Antibody design against a PqqD family protein

The target is a PqqD family protein from Hyphomicrobiales, possibly a single domain of it, and the binder is an antibody Fv.

Target sequence: MDSAARIRQANNQVSCDLDEETVILHLENSLYYGTDRVGACIWEALRRPARIDDICAAVMERFEVDEDRCRADVAKFLDRLRAAGLLDVIA

Starting design: VH: QVQLQESGPGLVKPSETLSLTCAVSGYSGSIIFLGGWIRQPPGKGLEWIGSILGISITTYNPSLKSRVTISVDTSKNQFSLKLSSVTAADTAVYYCAGISLSSFSLKNWGQGTLVTVSS VL: QSVLTQPPSVSAAPGQKVTISCSGSSSLTDKDGVSWYQQLPGTAPKRLIYDNYLRSSGIPDRFSGSKSGTSATLGITGLQTGDEADYYCGTSDSSDIIVFGGGTKLEIK

Co-folded model of the target and the binder:
């Protein structure tokens, strides 16, 4: 994904937080998706359009993780969100 | 808070189909996370059987793929395992588990149910 | 063939520390982080660690994880008799296939 791209939560879902984790309901397929605390942090950062660098900064403020691993983990989770239809990419 | 419970017959005859259901429940009702099935023969290690990653998206252990079907019933908050043509080698404790979308790890496990394949 | 290798057993005295190793190939361990599961006798596995380092909710900080190259390590300090269990590492590969190590029995002497 281009580092300049802005990305956000798709509109076709609702979500709630449970003990620093997030549960996401996809409104069209009725499937629930769960995350860990890091995934919940990434998901929260996507409430408004964000770049990958902004998401990584948010994760690194809350978790003890080096930048290279953070970027890899964020990119992986974003790919999974997109495959699940939970992500909008804004040019 | 999410609870998973396996159910199904504890005894299955050779050549028949093993069929298990995982019921998922939680604080605001029942919620299905991305789910998976894992088995453990008595005294042995864990073997992943397969995962459901979307309504029509499944991934199976290649060694079992020809015999396994995993499906979801969102109206009942359940997902199921069918393993066909069983033999004594399929005797194991069967676990269902929730899969984290972010880490792809097995964050919530059921209690497990022993299935014995015997004539 | 995707394999995660763990020692079959480790032992230590109460109050001491132990490490458990988990080795795999780069193609297996480089995509997803390594997770660790504790299985107490007669019970279901419980996730301790995910993404190499992060503790699951409610897991005390005497459990820790690390990864160097293709090798991951679970560390347990302040060992208690209740820590006697089987420990499994796990990860997923590029095809979303989940692989477990063979398990390590921790004996508390």
């Amino acid at each position: 994904m281009d580092s300049a791209a802005r990305i956000r939560q798709a509109n076709n879902q609702v979500s709630c937080d449970l003990d620093e984790e997030t549960v996401i309901l996809h409104l069209e397929n009725s499937l629930y998706y769960g995350t860990d605390r890091v995934g919940a942090c990434i998901w929260e950062a996507l409430r408004r359009p964000a770049r990958i660098d902004d998401i990584c900064a948010a994760v690194m403020e809350r978790f003890e993780v080096d930048e290279d691993r953070c970027r890899a983990d964020v990119a992986k989770f974003l790919d999974r969100l997109r495959a699940a239809g939970l992500l909008d990419v804004i040019a | 808070q999410v609870q998973l419970q396996e159910s199904g017959p504890g005894l299955v005859k050779p050549s028949e189909t093993l069929s298990l259901t995982c019921a998922v429940s939680g604080y605001s009702g029942s919620i299905i996370f991305l789910g998976g099935w894992i088995r453990q023969p008595p005294g042995k290690g864990l073997e992943w059987i397969g995962s459901i990653l979307g309504i029509s998206i499944t991934t199976y252990n290649p060694s079992l793929k020809s015999r396994v079907t995993i499906s979801v019933d969102t109206s009942k908050n359940q997902f199921s395992l069918k393993l066909s043509s069983v033999t004594a080698a399929d005797t194991a404790v069967y676990y269902c588990a929730g899969i984290s979308l972010s880490s792809f790890s097995l964050k919530n496990w059921g209690q497990g149910t022993l299935v014995t394949v015997s004539s | 063939q995707s394999v995660l290798t763990q020692p079959p057993s480790v032992s230590a005295a109460p109050g001491q520390k132990v490490t458990i190793s988990c080795s795999g190939s780069s193609s297996l361990t480089d995509k997803d982080g390594v997770s660790w599961y504790q299985q107490l006798p007669g019970t279901a596995p419980k996730r301790l660690i995910y993404d190499n380092y992060l503790r699951s909710s409610g897991i005390p900080d005497r459990f820790s994880g690390s990864k160097s190259g293709t090798s991951a390590t679970l560390g347990i300090t302040g060992l208690q008799t209740g820590d006697e269990a089987d420990y499994y590492c796990g990860t997923s590969d590029s095809s979303d296939i989940i692989v477990f190590g063979g398990g390590t029995k921790l004996e508390i002497k």

The site spans strands around L31 to G34, a loop carrying D36, and helices presenting R69, K76, F77 and R80. Antibody residues are marked heavy or light, and unmarked residues are the target's. Numbering is sequential along each chain. All structures and binding outcomes here are computed, not measured. Each design is compared with the baseline, the best design so far.

Design 1 is heavy I32M + light Y50K. Heavy I32, in CDR-H1, packs against L31 and pairs its backbone with Y32, while light Y50, in the framework, rests on D36. The variant is predicted to bind worse. It has no reliable pose, so neither swap can be singled out, though both trade a shaped packing surface for a flexible side chain.

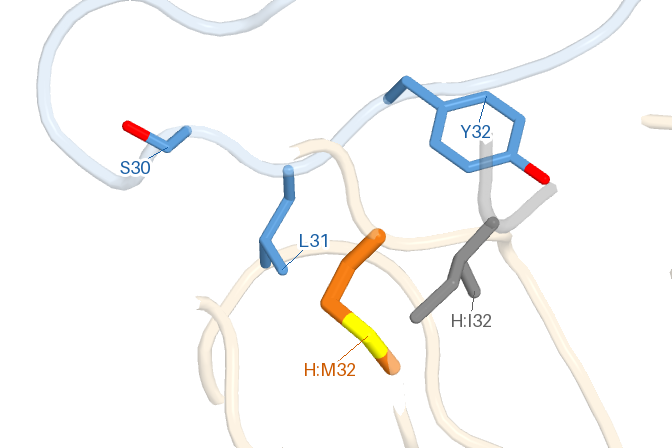
Heavy I32M near S30, L31 and Y32, with the old side chain gray, the new one orange and target residues blue. The close-ups each come from a single predicted structure, whose polar contacts are dashed; the description keeps to bonds found in a majority of the models.

Design 2 is heavy G54W + heavy F104A + light Y50W. Heavy G54 in CDR-H2 grazes L31, heavy F104 in CDR-H3 lies against R80, and light Y50 covers D36. Judged against the baseline, the set confers diminished predicted binding. The pose is uncertain; the tryptophans may crowd the interface, and alanine cannot cover arginine as a ring does.

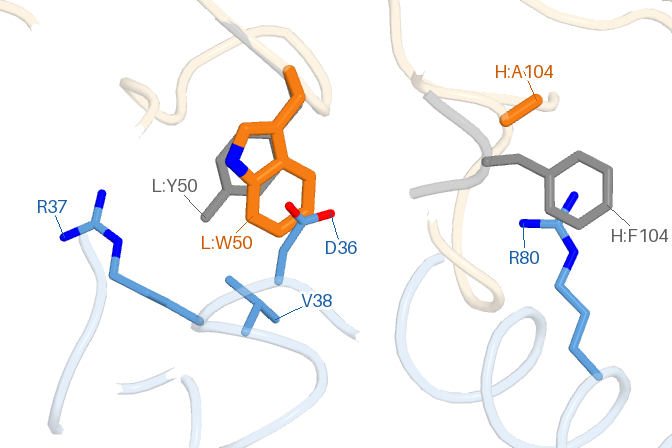
Light Y50W and heavy F104A, overlaid on the earlier pose, with D36, R37, V38 and R80.

Design 3 is heavy L101Q. This CDR-H3 leucine sits among Y33, F77 and R80, its backbone hydrogen-bonded to G34. Introduced into the baseline, the swap produces a loss in predicted binding. No dependable pose emerges, plausibly because a polar amide suits this largely hydrophobic pocket poorly.

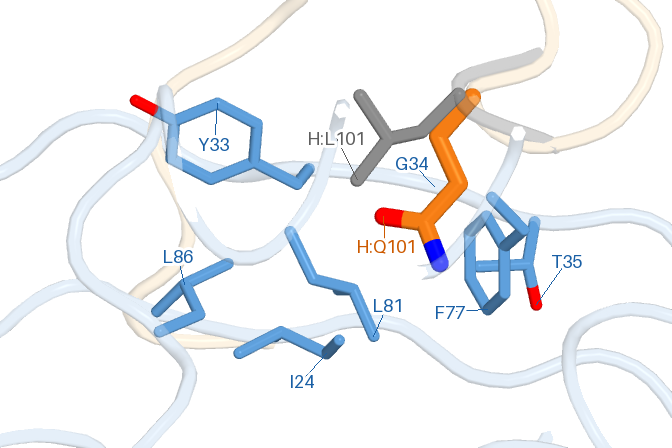
Heavy L101Q, overlaid on the earlier pose, with Y33, G34, F77 and L81.

Design 4, heavy L101R, replaces the same leucine between Y33, F77 and R80. This variant is expected to bind worse, again without a settled pose. Arginine would bury a charge beside the positive R80, and both results suggest the pocket prefers a nonpolar occupant.

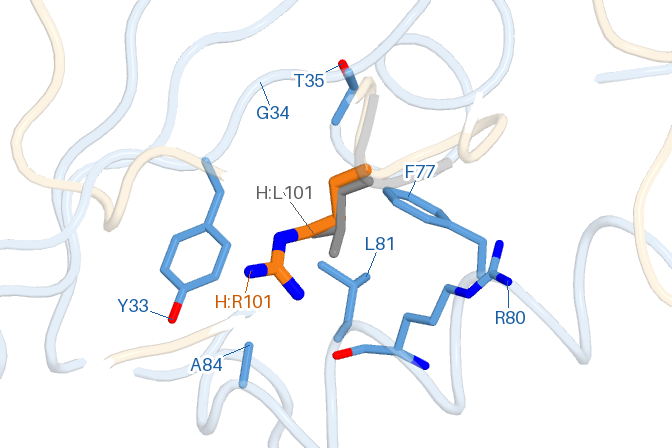
Heavy L101R, overlaid on the earlier pose, with Y33, F77, R80 and L81.

Design 5 is heavy I31P + light G33P + light D96R. Heavy I31 packs on Y32, light G33 in CDR-L1 brushes K76, and light D96 in CDR-L3 forms a salt bridge with R80. Against the baseline, modelled binding is diminished and the pose is unresolved. Reversing the charge beside R80 is a plausible cause, but the prolines are not tested separately.

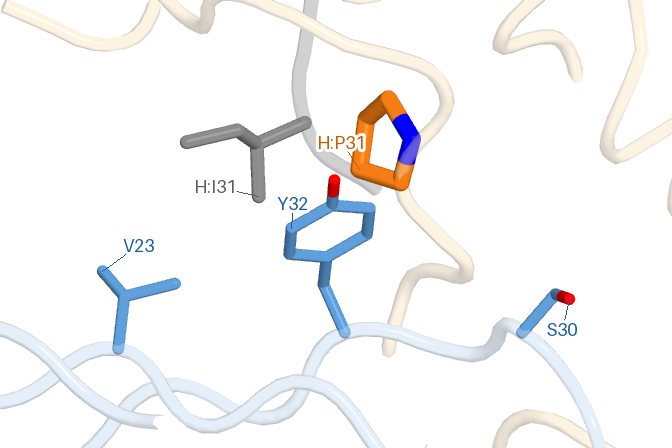
Heavy I31P, overlaid on the earlier pose, with V23, S30 and Y32.

Design 6 is heavy F33H + heavy L101E + light K31Q. Heavy F33 contacts V23 and G34, heavy L101 fills its pocket, and light K31 holds a positive charge near R80. Together the swaps produce a predicted loss, with no trustworthy pose. Burying glutamate may cost more than removing the lysine's repulsion returns.

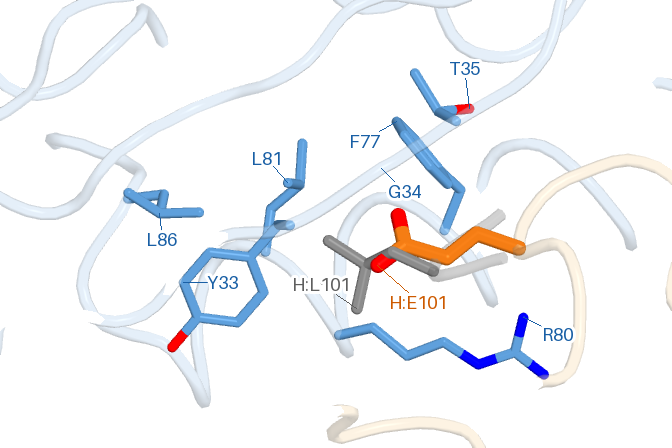
Heavy L101E with Y33, G34, F77, R80 and L81.

Design 7 is heavy I31P + light K31D. The isoleucine lies on Y32, and the lysine sits near the like-charged R80. The variant is predicted to bind far better and becomes the baseline. Heavy P31 keeps the Y32 contact, light D31 hydrogen-bonds to R69 through its backbone, and light S57 gains a hydrogen bond to D19. An acid probably suits this basic face, and proline may steady CDR-H1, but their shares cannot be separated.

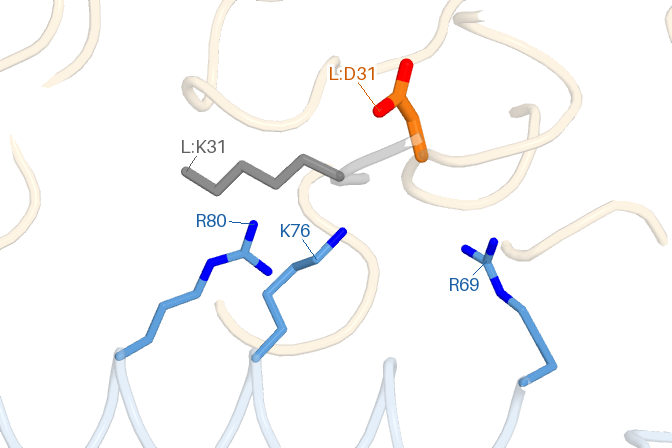
Light K31D with R69, K76 and R80.

Design 8 is light D32W. This CDR-L1 aspartate packs against K76 and forms salt bridges with it and R80. Judged against the new baseline, the swap confers sharply diminished predicted binding. No reliable pose remains, likely because a bulky neutral ring replaces a small counter-charge.

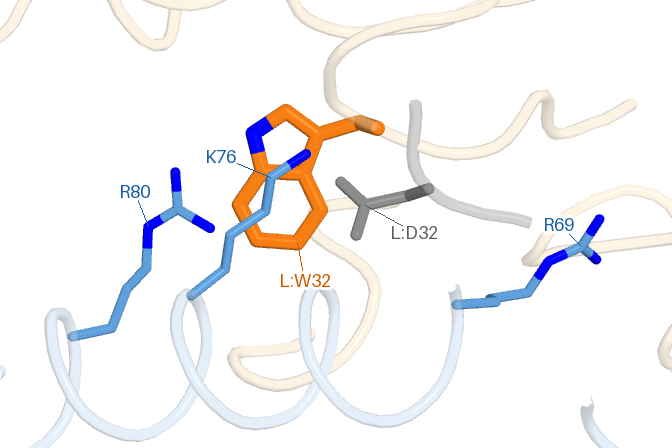
Light D32W with R69, K76 and R80.

Design 9 is heavy L101Q + heavy K107Y + light Y53N. Heavy L101 occupies its pocket, heavy K107 pairs with E21 and bonds to the T35 backbone, and light Y53 in CDR-L2 packs on E64 and bonds to its backbone. Introduced together, they produce a large predicted loss and an uncertain pose. Heavy L101Q is already unfavorable alone, so this says little about the other swaps.

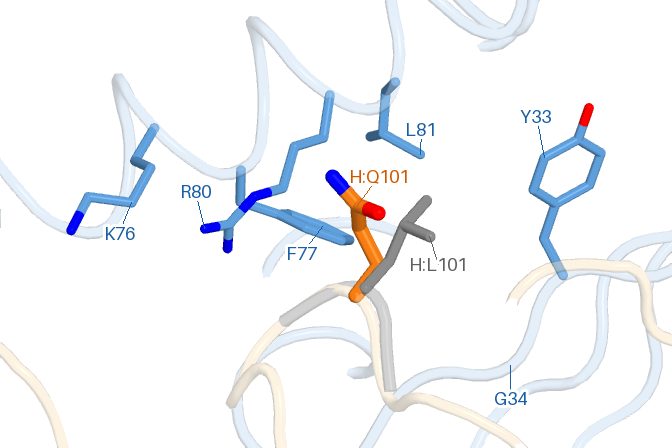
Heavy L101Q, overlaid on the earlier pose, with Y33, G34, F77 and R80.

Design 10 is heavy F33V + heavy L101E + light D96Q. Heavy F33 now rests on Y32, heavy L101 lies among Y33, F77 and R80, and light D96 pairs with R80. The variant is expected to bind far worse, and its placement is unresolved. A charge in the pocket and the loss of an acid beside R80 could each contribute.

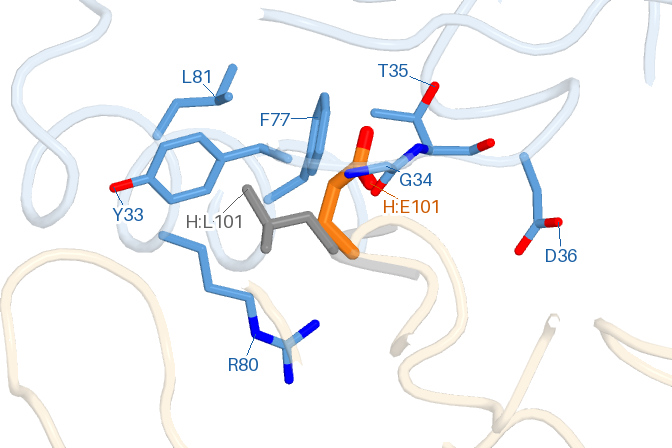
Heavy L101E, overlaid on the earlier pose, with Y33, G34, F77 and R80.

Design 11 is heavy S30N + heavy I55L + light N52D. Heavy S30 and light N52 have no stable target contact, and heavy I55 in CDR-H2 only skims N29 and L31. Against the baseline, the set confers improved predicted binding and is carried forward. Heavy L55 packs on N29 and L31, and light D52 forms a salt bridge with R69. Heavy N30 still has no steady partner, and the bond from light S57 to D19 drops out. Closer packing and charge pairing probably explain the gain, though no swap is isolated.

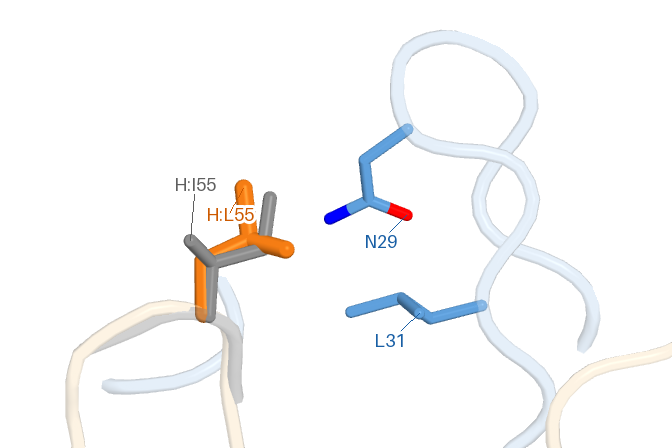
Heavy I55L with N29 and L31.

Design 12 is heavy F33G, removing a ring that packs on V23 and Y32. The swap produces a gain in predicted binding and joins the baseline. Heavy G33 pairs its backbone with Y32, while heavy I32 gives up that pairing and its L31 contact, and heavy P31 stops packing on Y32. Heavy N30 now packs on L25 and Y32 and bonds to the S30 backbone. Glycine seems to let CDR-H1 settle differently along the strand.

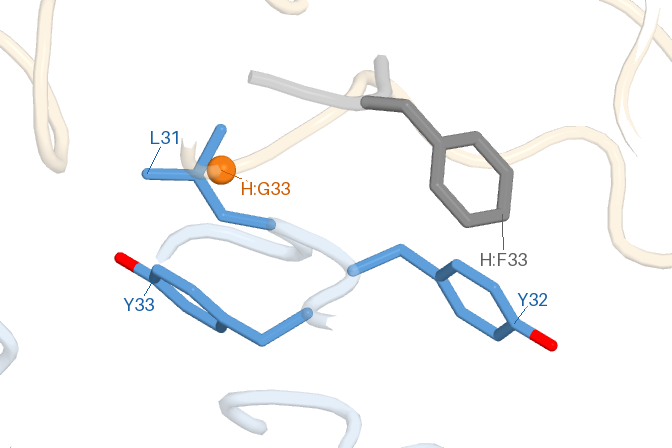
Heavy F33G, with the old binder overlaid on the new pose, beside L31, Y32 and Y33.

Design 13 is heavy G54Y + light D96Y. The glycine lightly touches L31 and Y33, and the aspartate pairs with R80. This variant is predicted to bind worse. Heavy Y54 packs on Y33, R80, A83 and A84, and heavy L34 gains Y33, but light Y96 merely grazes R80. Heavy I57 loses A83 and heavy L101 loses L81. The added packing apparently fails to repay the lost salt bridge and displaced contacts.

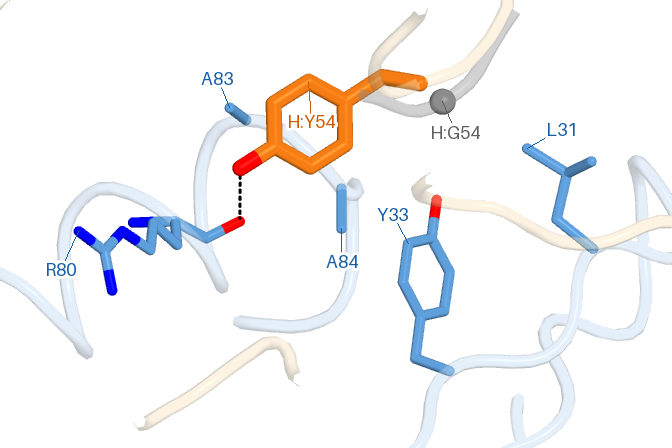
Heavy G54Y with L31, Y33, R80, A83 and A84.

Design 14 is heavy L34F + heavy S102T + light G33A. Heavy L34 skims Y33 and light G33 skims R69, while heavy S102 packs on F77 and hydrogen-bonds with the D36 backbone and R80. Relative to the baseline, computed binding is diminished. Heavy T102 keeps those contacts and adds T35 and G39, while the other new residues touch only lightly. Heavy N30 loses Y32 and heavy L101 loses L81. Extra bulk may nudge the loops aside, but the contacts show no clear cause.

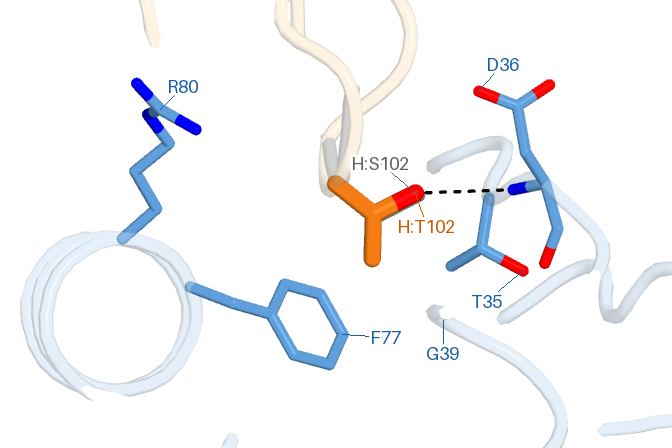
Heavy S102T with T35, D36, G39, F77 and R80.

Design 15 is heavy P31F + heavy G33Q + light D31W. Heavy P31 packs on S30 and L31, both it and heavy G33 pair backbones with Y32, and light D31 bonds to K76 through its backbone. The swaps produce a large loss in predicted binding. Heavy F31 packs on L25 and S30, heavy Q33 on Y32, and light W31 just reaches R69. Backbone pairing shifts to heavy I32, and heavy N30 loses its contacts. The larger side chains probably undo the CDR-H1 fit, while an acid also leaves the basic face.

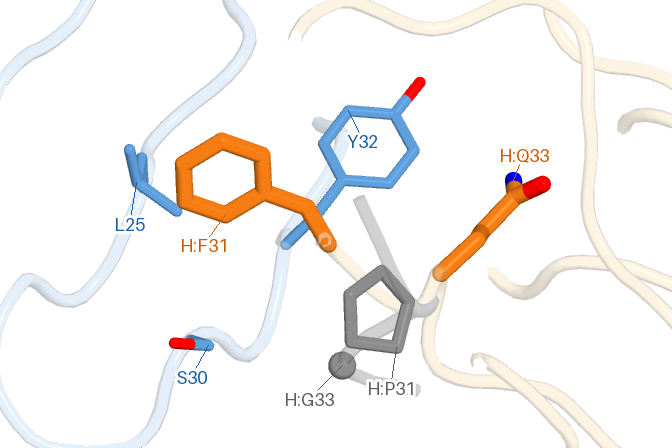
Heavy P31F and heavy G33Q, with the old binder overlaid on the new pose, beside L25, S30 and Y32.

The best overall is design 12, carrying heavy S30N + I31P + F33G + I55L and light K31D + N52D. It is predicted to bind far better than the start, with a confidently modelled interface.

Final design: VH: QVQLQESGPGLVKPSETLSLTCAVSGYSGNPIGLGGWIRQPPGKGLEWIGSILGLSITTYNPSLKSRVTISVDTSKNQFSLKLSSVTAADTAVYYCAGISLSSFSLKNWGQGTLVTVSS VL: QSVLTQPPSVSAAPGQKVTISCSGSSSLTDDDGVSWYQQLPGTAPKRLIYDDYLRSSGIPDRFSGSKSGTSATLGITGLQTGDEADYYCGTSDSSDIIVFGGGTKLEIK

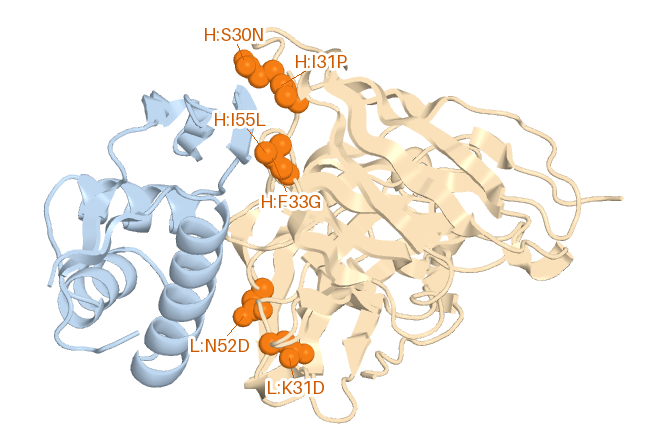
The final complex, with the target pale blue, the binder pale orange and side chains that differ from the start as orange spheres.

The predictions favor leucine at heavy 101, in the pocket formed by Y33, F77, R80 and L81. Around it, heavy S100, S102 and S103 and light R47 engage D36, and heavy K107 pairs with E21, though these roles are not tested individually. Along the S30 to Y32 strand, the predictions favor close backbone pairing with glycine at heavy 33, accompanied by heavy N30, P31 and L55.

Facing R69, K76 and R80, they favor aspartates at light 31, 32, 52 and 96. Only light 32 is tested alone, and it has no steady contact in the final model. They disfavor polar or charged side chains at heavy 101, replacing those acids with aromatic or basic residues, and combinations that add bulk to CDR-H1 or heavy 54, even where the bulk makes new contacts.